# Editing an antibody Fv against a DUF3343 domain-containing protein

One arginine stood out on the target, a DUF3343 domain-containing protein from Eubacteriales: it reached from a loop to meet an aspartate from each chain of the starting antibody Fv. All structures and changes in binding described here were computed, and none was checked by measurement.

Target sequence: MRKKELRVIVSFSTTTQAIAMEEAAVSEGLEGRLIPIPLQITADCGLAWSEPVRTKEVLEKVLEEKHLEYDRMTELVI

Starting Fv: VH: EVKLVESGGGLVQPGGSLKLSCAASGITISDYMMSWVRQTPEKRLEWVAYITRSNGYIYYPDTVKGRFTISRDNAKNSLYLQMSSLRSEDTAMYYCARDDYDYDYDYPMAVWGAGTTVTVSS VL: DIQMTQSPSSLSASLGGKVTITCKASQDIRGLYAWYQHKPGKGPRLLIQYGGTLGPDIPSRFTGSGSGRDYSFSISNLEPEDIAIYYCLQTMRGDTFGGGTQLEIK

The predicted pose of the binder on its target:
Amino acid sequence: MRKKELRVIVSFSTTTQAIAMEEAAVSEGLEGRLIPIPLQITADCGLAWSEPVRTKEVLEKVLEEKHLEYDRMTELVI
Amino acid sequence: EVKLVESGGGLVQPGGSLKLSCAASGITISDYMMSWVRQTPEKRLEWVAYITRSNGYIYYPDTVKGRFTISRDNAKNSLYLQMSSLRSEDTAMYYCARDDYDYDYDYPMAVWGAGTTVTVSS
Amino acid sequence: DIQMTQSPSSLSASLGGKVTITCKASQDIRGLYAWYQHKPGKGPRLLIQYGGTLGPDIPSRFTGSGSGRDYSFSISNLEPEDIAIYYCLQTMRGDTFGGGTQLEIK
């Protein structure tokens, strides 16, 4: 059973946004991954991006530079 | 077994240049975030650079920014640190380190080499 | 920059005993810490990270905890191979190590 960690969670309004995020993340070499959206978050898309806090600054730069659309970004223990 | 082996250290004059290498075995180095960390003669550990997976993003502290360049050669499965404009305060043991992860956890700098010594002296 | 003030800088303890080392962060790091062991001639060894999770192959006599700005690390049942320098690390923003603690076994 997995122990929970503090993660940066990015939620999306559409599956298209989530896929675009994943494509950019693979291209840029981000440390995170797509996960099922945590229960603590209400969003229209059932996928979220989970990133280590250690690389949050990289994630923010990728979101900005690639003009990626997302719903919200929050830090959760999951 | 995962193994990281640093090389290329030595004695260099202030203002000089030196290129450190970190050869990896047992892993594909481009799949991991990699770091350089140094231990000063005063036994302080200082982060020097990191590069995210697949050569995505590179970060340096202000103390070395503009003077040091981290890079990766996937064909040789090796990480590099190009150092220029060297100063006496750059004297240290330099380590390469790899993050680890399993399905459940990210482990910061879980695998380290044994280091290579850089001495900057007139 | 987030500073990690590690205490004490050195300590001495008996075999089979227990020691505790602390790090205080200059700001809230939300539990994003790690502890490393460093012996001469080797690279540092990851002992513990977030939530007190042990690194690979690390025995449970090493423990870590803390929240906010205050973090602690303990070694129980001290063994001769525990002679080393120990460092805390914060990973909240950048990577900043504490100043180190030299452990001696008497």

Numbering runs sequentially along each chain rather than by an antibody scheme, and binder residues are marked heavy or light. The arginine, target R54, paired with heavy D99 and light D95. Each step was compared with the parent sequence, meaning the best design up to that point.

## 1. Heavy D104→T with light R30→D, L32→R and Y50→F

Heavy D104, in CDR-H3, had hydrogen-bonded through its backbone to target R2. Light R30, L32 and Y50 had surrounded target L6, also reaching target E75, V53 and E5, respectively. For this variant, we expected binding to be far weaker than the parent sequence's, and the edits were discarded.

No reliable complex emerged. An aspartate facing target E75 and a charge beside hydrophobic L6 were both plausible causes, but neither was isolated.

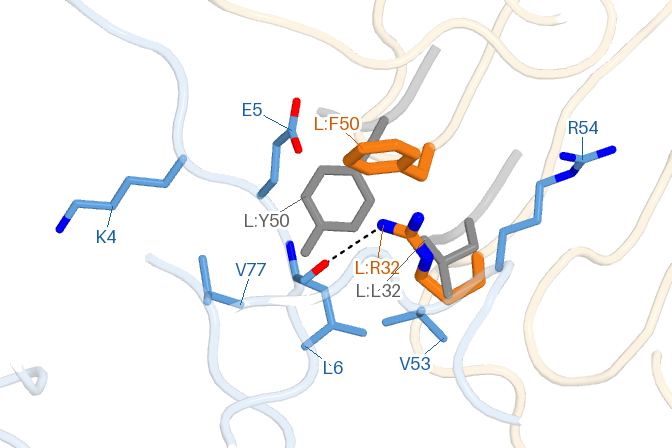
Light L32→R and Y50→F near target E5, L6 and V53, with old side chains in gray, new ones in orange and target residues in blue. In every panel, a dashed line is a polar contact in that particular model; the text counts only contacts that most of the models share.

## 2. Light M92→Y

Light M92, in CDR-L3, had only grazed target V53. In the presence of M92→Y, predicted binding appeared enhanced, and the variant became the parent sequence.

The tyrosine lay against target V53 and E75 and hydrogen-bonded to E75, while heavy Y59 gained contact with target E57. A ring tipped with a hydroxyl probably suited this spot, where a hydrophobic side chain neighbored an acid.

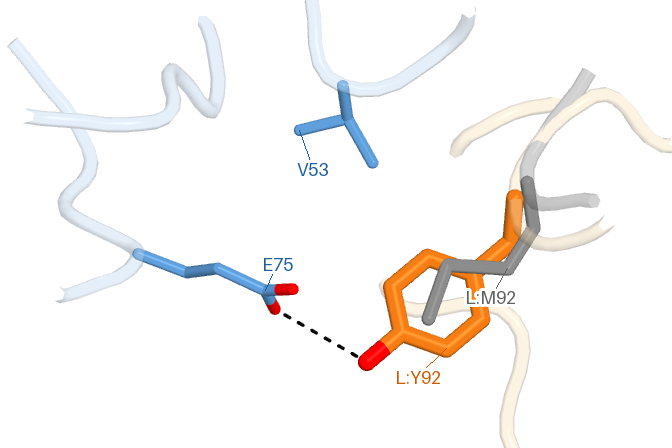
Light M92→Y beside target V53 and E75.

## 3. Heavy T52→A, R53→F, Y57→F and D104→K

In CDR-H2, heavy T52 had touched target V58, and heavy R53 had met target G29 and E31. Heavy Y57 had covered target E28, V58, K61 and V62 and hydrogen-bonded to E65, while heavy D104 had formed a salt bridge with target R2. This variant was one to drop, predicted to bind far worse.

The Fv could not be placed with confidence. Lysine may have repelled target R2, and the phenylalanines offered nothing polar to the nearby glutamates, but the blame could not be divided.

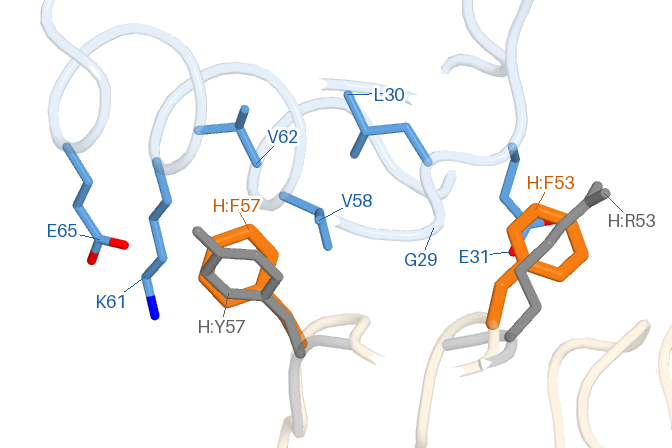
Heavy R53→F and Y57→F laid onto the earlier design's pose, near target G29, E31, V58, K61, V62 and E65.

## 4. Light R30→M

Light R30, in CDR-L1, had rested on target L6 and formed a salt bridge with target E75. Following R30→M, the target was predicted to be bound worse than by the parent sequence, so arginine stayed.

Methionine still reached target L6 but could not pair with E75. Heavy Y59 and Y105 also lost touch with target E57 and E5, respectively. The positive charge seemed to supply something that a long nonpolar chain could not.

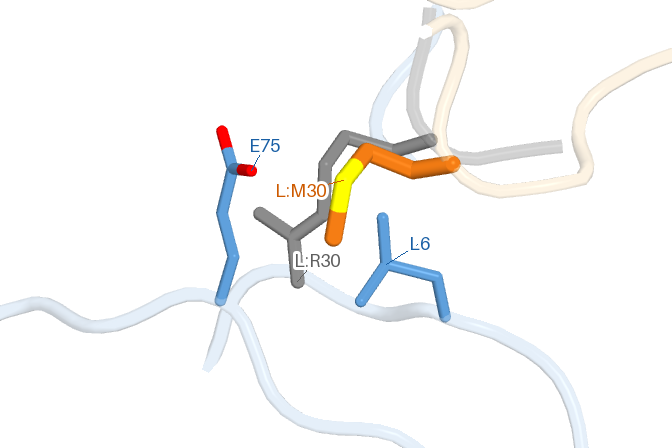
Light R30→M beside target L6 and E75.

## 5. Heavy R53→K

Heavy R53 had lain along target loop residues G29 and E31. What was modeled here was a change to lysine, and it appeared to leave binding about the same. The parent sequence was retained.

Lysine kept both contacts and added a backbone hydrogen bond to target E31, and heavy Y57 gained a hydrogen bond to target E28. Either long, basic side chain apparently suited this acidic stretch, and the added bonds brought no clear benefit.

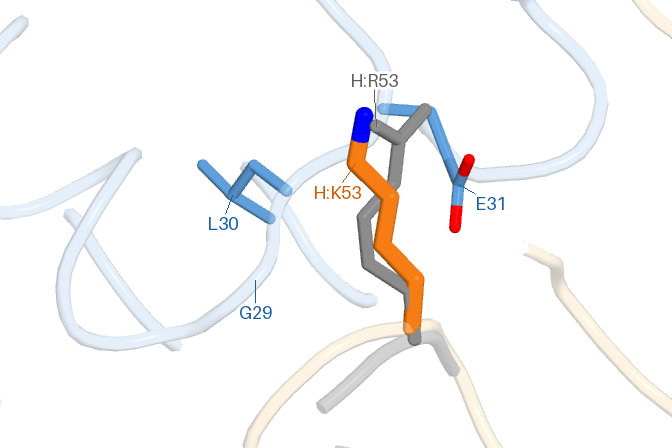
Heavy R53→K beside target G29, L30 and E31.

## 6. Light L32→H

Light L32, in CDR-L1, had sat against target L6 and V53. For the L32→H variant, we expected much weaker binding than the parent sequence's, and leucine was kept.

The model gave no trustworthy arrangement from which to read new contacts. A polar, flat ring was probably a poor replacement for leucine against two aliphatic side chains.

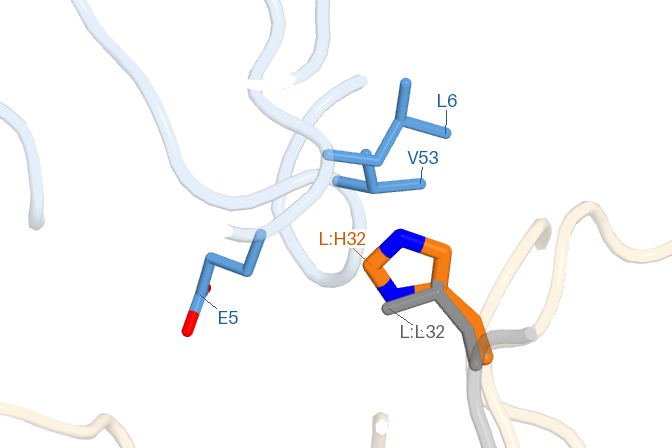
Light L32→H near target E5, L6 and V53.

## 7. Heavy D104→N

Heavy D104 had leaned on target R2 and formed a salt bridge with it. With D104→N present, computed binding appeared essentially unaffected, and the edit was not carried forward.

Asparagine stayed against target R2 and hydrogen-bonded to it. The negative charge therefore seemed dispensable when a polar group of similar shape took its place.

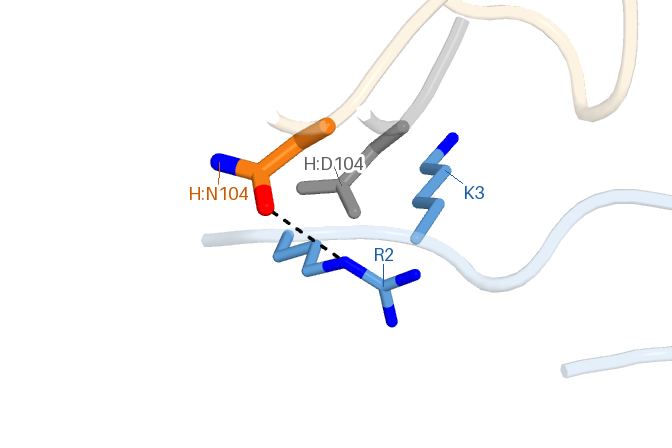
Heavy D104→N beside target R2 and K3.

## 8. Heavy M109→F

Heavy M109, near the end of CDR-H3, had made only glancing contact with target R54. The M109→F variant was a keeper, predicted to bind better, and became the parent sequence.

Phenylalanine also scarcely reached target R54. Heavy R53 gained a hydrogen bond to the backbone of target G29, while heavy M33, D104 and Y105 lost packing with target T55, R2 and E5, respectively. These contacts did not clearly explain the gain.

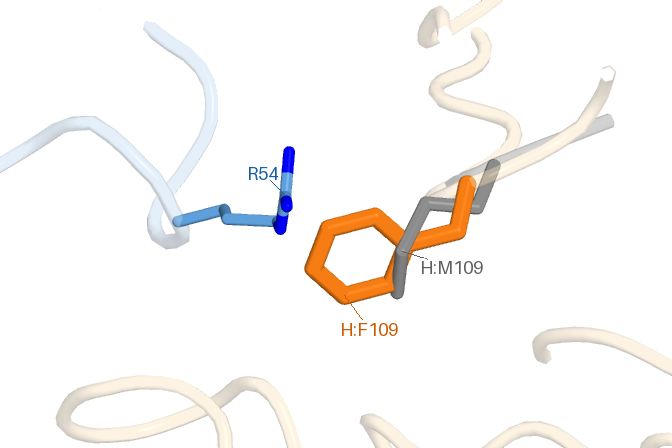
Heavy M109→F near target R54.

## 9. Heavy T52→S

Heavy T52 had pressed against V58 on a target helix. Following T52→S, the target was predicted to be bound far worse, and the parent sequence stood.

Serine left target V58 and only brushed E28 and G29, although heavy M33 and D104 regained their packing. In this setting, threonine's methyl group may have been what maintained the contact with the valine.

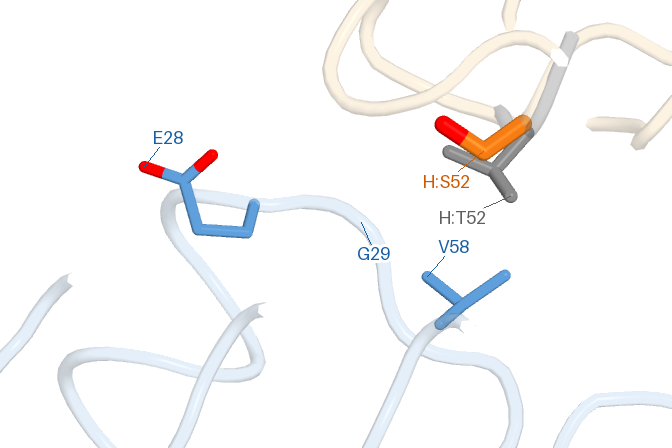
Heavy T52→S near target E28, G29 and V58.

## 10. Heavy I58→Q with light R30→Y, Y92→M and R93→K

Heavy I58 had made no lasting target contact. Light R30 and R93 had formed salt bridges with target E75, and light Y92 had hydrogen-bonded to it while covering target L6 and V53. Modeled together, these edits appeared to impair binding and were set aside.

Light Y30 still met target L6, and light M92 met target L6 and V53, but heavy Q58 and light K93 held nothing steadily. Heavy R53 and Y59 lost hydrogen bonds to the target backbone as well. Stripping target E75 of its partners was a likely cause, consistent with steps 2 and 4.

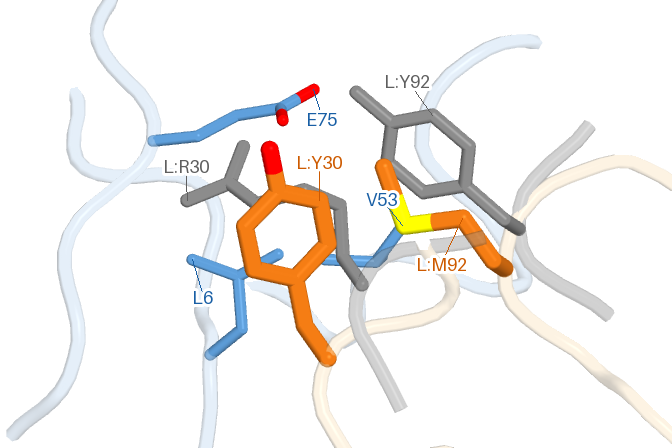
Light Y92→M and R30→Y beside target L6, V53 and E75.

## 11. Heavy R53→K, Y57→H and D99→Y with light D95→A

Heavy R53 had hydrogen-bonded to the backbone of target G29 and L30, and heavy Y57 had spanned target E28, V58, K61, V62 and E65. Heavy D99 and light D95 had both paired with target R54. For this variant, we expected binding to fall far below the parent sequence's, so it was rejected.

No dependable binding geometry was found. Removing both acids from target R54 was the leading suspect, since the lysine edit alone had been neutral, though the smaller ring at heavy 57 may have contributed.

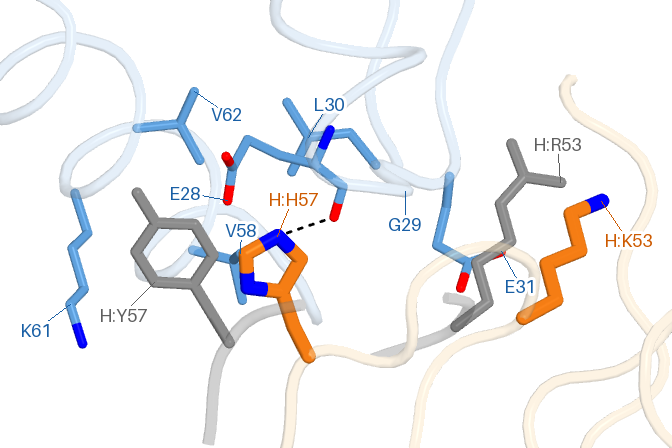
Heavy Y57→H and R53→K near target E28, G29, E31, V58, K61 and V62.

## 12. Light T91→S

Light T91, in CDR-L3, had flanked target R54. In the presence of T91→S, predicted binding appeared about unchanged, and threonine remained.

Serine kept the same contact, suggesting that the methyl group contributed little here.

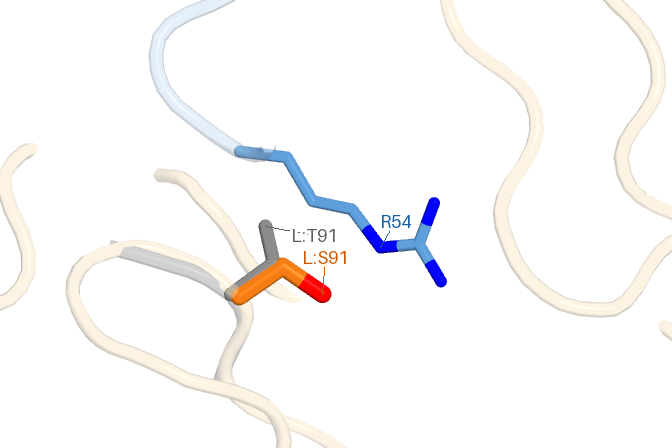
Light T91→S beside target R54.

## 13. Heavy P108→G

Heavy P108, in CDR-H3, had rested against target R54. The P108→G variant was dropped, with far worse predicted binding.

Glycine made no stable target contact. Heavy Y103 picked up target R7 and S50, while heavy R53 lost its bond to target G29 and heavy Y105 its packing with target K3. Such scattered changes suggested that proline's rigidity had helped shape the loop.

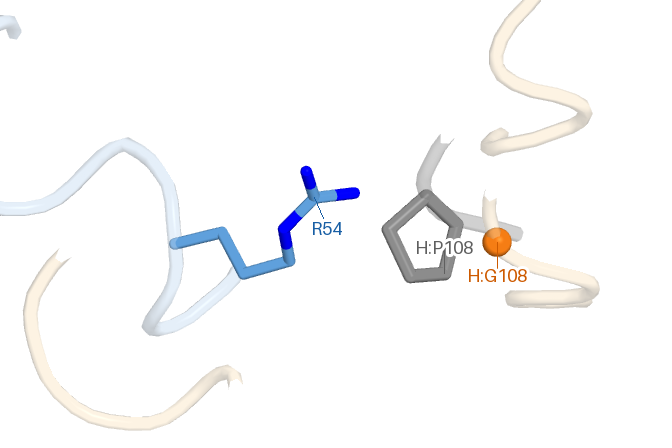
Heavy P108→G beside target R54.

## 14. Heavy S35→P, Y59→L, D99→N and D106→Y

Heavy S35 and D106 had skimmed target R54, and heavy D99 had formed a salt bridge with it. Heavy Y59 had lain over target E57 and V58, hydrogen-bonding to the backbone of E57. Following these edits, the target was predicted to be bound far less well, and none was kept.

Heavy P35 and N99 had no consistent contact, and heavy L59 hardly reached the helix. Heavy Y106 and Y50 now met target R54, while heavy P108 and light T91 no longer did. Disruption around the arginine and a looser fit on the helix could both have mattered.

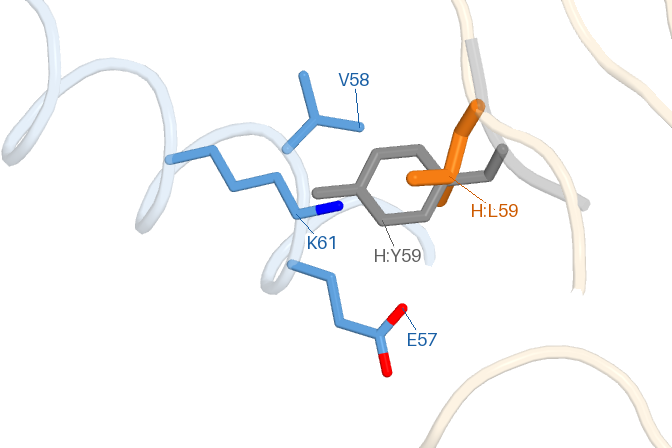
Heavy Y59→L near target E57, V58 and K61.

## 15. Heavy M33→L and S54→I

Heavy M33, in CDR-H1, had by now only faint contact with target E31, R54 and T55, and heavy S54, in CDR-H2, had just reached target G29. When this pair was modeled, it appeared to enhance binding, and both edits entered the parent sequence.

Leucine remained as peripheral as methionine, but isoleucine settled onto target G29, and heavy N55 gained contact with target E28. Heavy Y57 lost its bond to target E65, and heavy P108 its packing with target R54. A larger hydrophobic side chain may have filled the space over the glycine, though neither edit was tested alone.

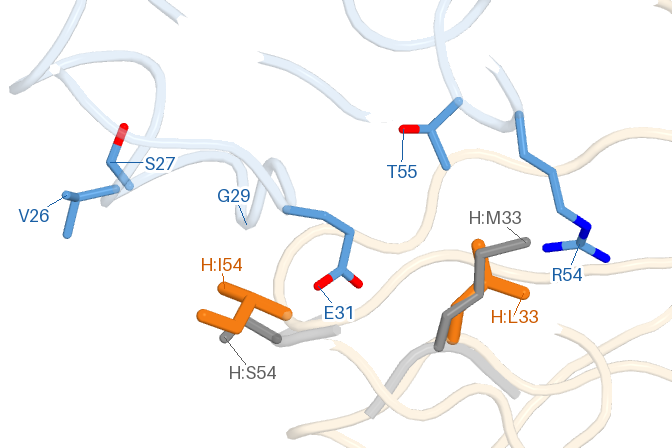
Heavy S54→I and M33→L near target G29, E31, R54 and T55.

## 16. Heavy T52→S, N55→H, Y107→S and F109→M

Heavy T52 had touched target V58, and heavy N55 had hydrogen-bonded to target E28. Heavy F109 had come to rest on target R54, while heavy Y107 had no regular partner. For this variant, we expected binding to be stronger than the parent sequence's, and all four edits were kept.

Heavy H55 retained the interactions with target E28 and added a bond between their backbones. Heavy S107 stayed unengaged, heavy M109 only grazed target R54, and heavy D104 and Y105 lost contacts with target R2 and K3. Unlike in step 9, heavy S52 held on to target V58, so its effect seemed to depend on its surroundings. A better-seated CDR-H2 was a plausible explanation, but no single edit could be credited.

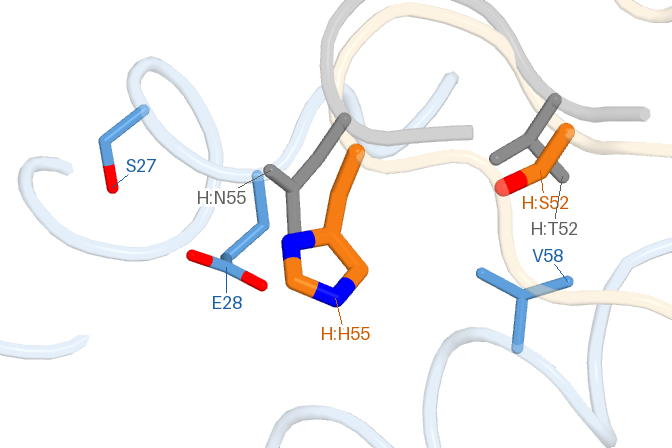
Heavy N55→H and T52→S near target S27, E28 and V58.

## The resulting design

The best design came from step 16 and was predicted to bind far better than the starting Fv, with a confidently modeled interface. It carried heavy M33→L, T52→S, S54→I, N55→H and Y107→S, together with light M92→Y.

Final Fv: VH: EVKLVESGGGLVQPGGSLKLSCAASGITISDYLMSWVRQTPEKRLEWVAYISRIHGYIYYPDTVKGRFTISRDNAKNSLYLQMSSLRSEDTAMYYCARDDYDYDYDSPMAVWGAGTTVTVSS VL: DIQMTQSPSSLSASLGGKVTITCKASQDIRGLYAWYQHKPGKGPRLLIQYGGTLGPDIPSRFTGSGSGRDYSFSISNLEPEDIAIYYCLQTYRGDTFGGGTQLEIK

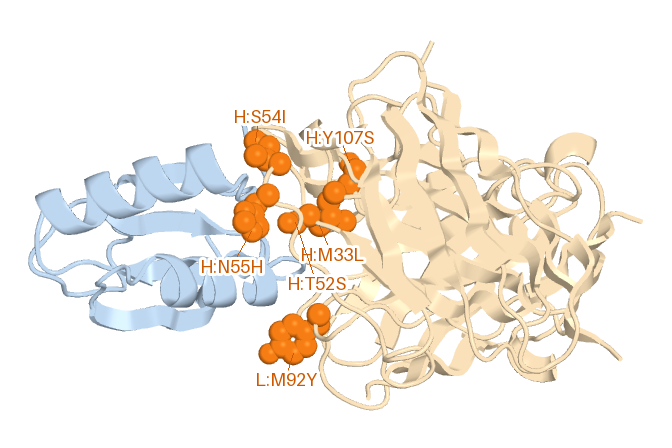
The whole final complex, with the target in pale blue, the binder in pale orange and side chains that differ from the start as orange spheres.

## What this target wants from a binder

Around target R54, the predictions favored keeping acids at heavy 99 and light 95, although these were only edited in groups. They also favored proline over glycine at heavy 108, probably for loop shape, since its direct contact faded in improved designs.

At target L6, V53 and E75, they favored hydrophobic cover with polar partners for the acid: leucine at light 32, arginine at light 30 and tyrosine at light 92.

Along target E28 to E31 and the helix bearing V58, the favored CDR-H2 had a basic residue at heavy 53, isoleucine at 54, histidine at 55 and tyrosines at 57 and 59. Heavy 52 appeared to need a small side chain that stayed in touch with target V58, which serine did only in some surroundings.

Heavy R53→K, heavy D104→N and light T91→S were each tolerated. The predictions argued against putting a polar residue at light 32, removing the partners of target E75 or R54, and replacing the CDR-H3 proline with flexible glycine.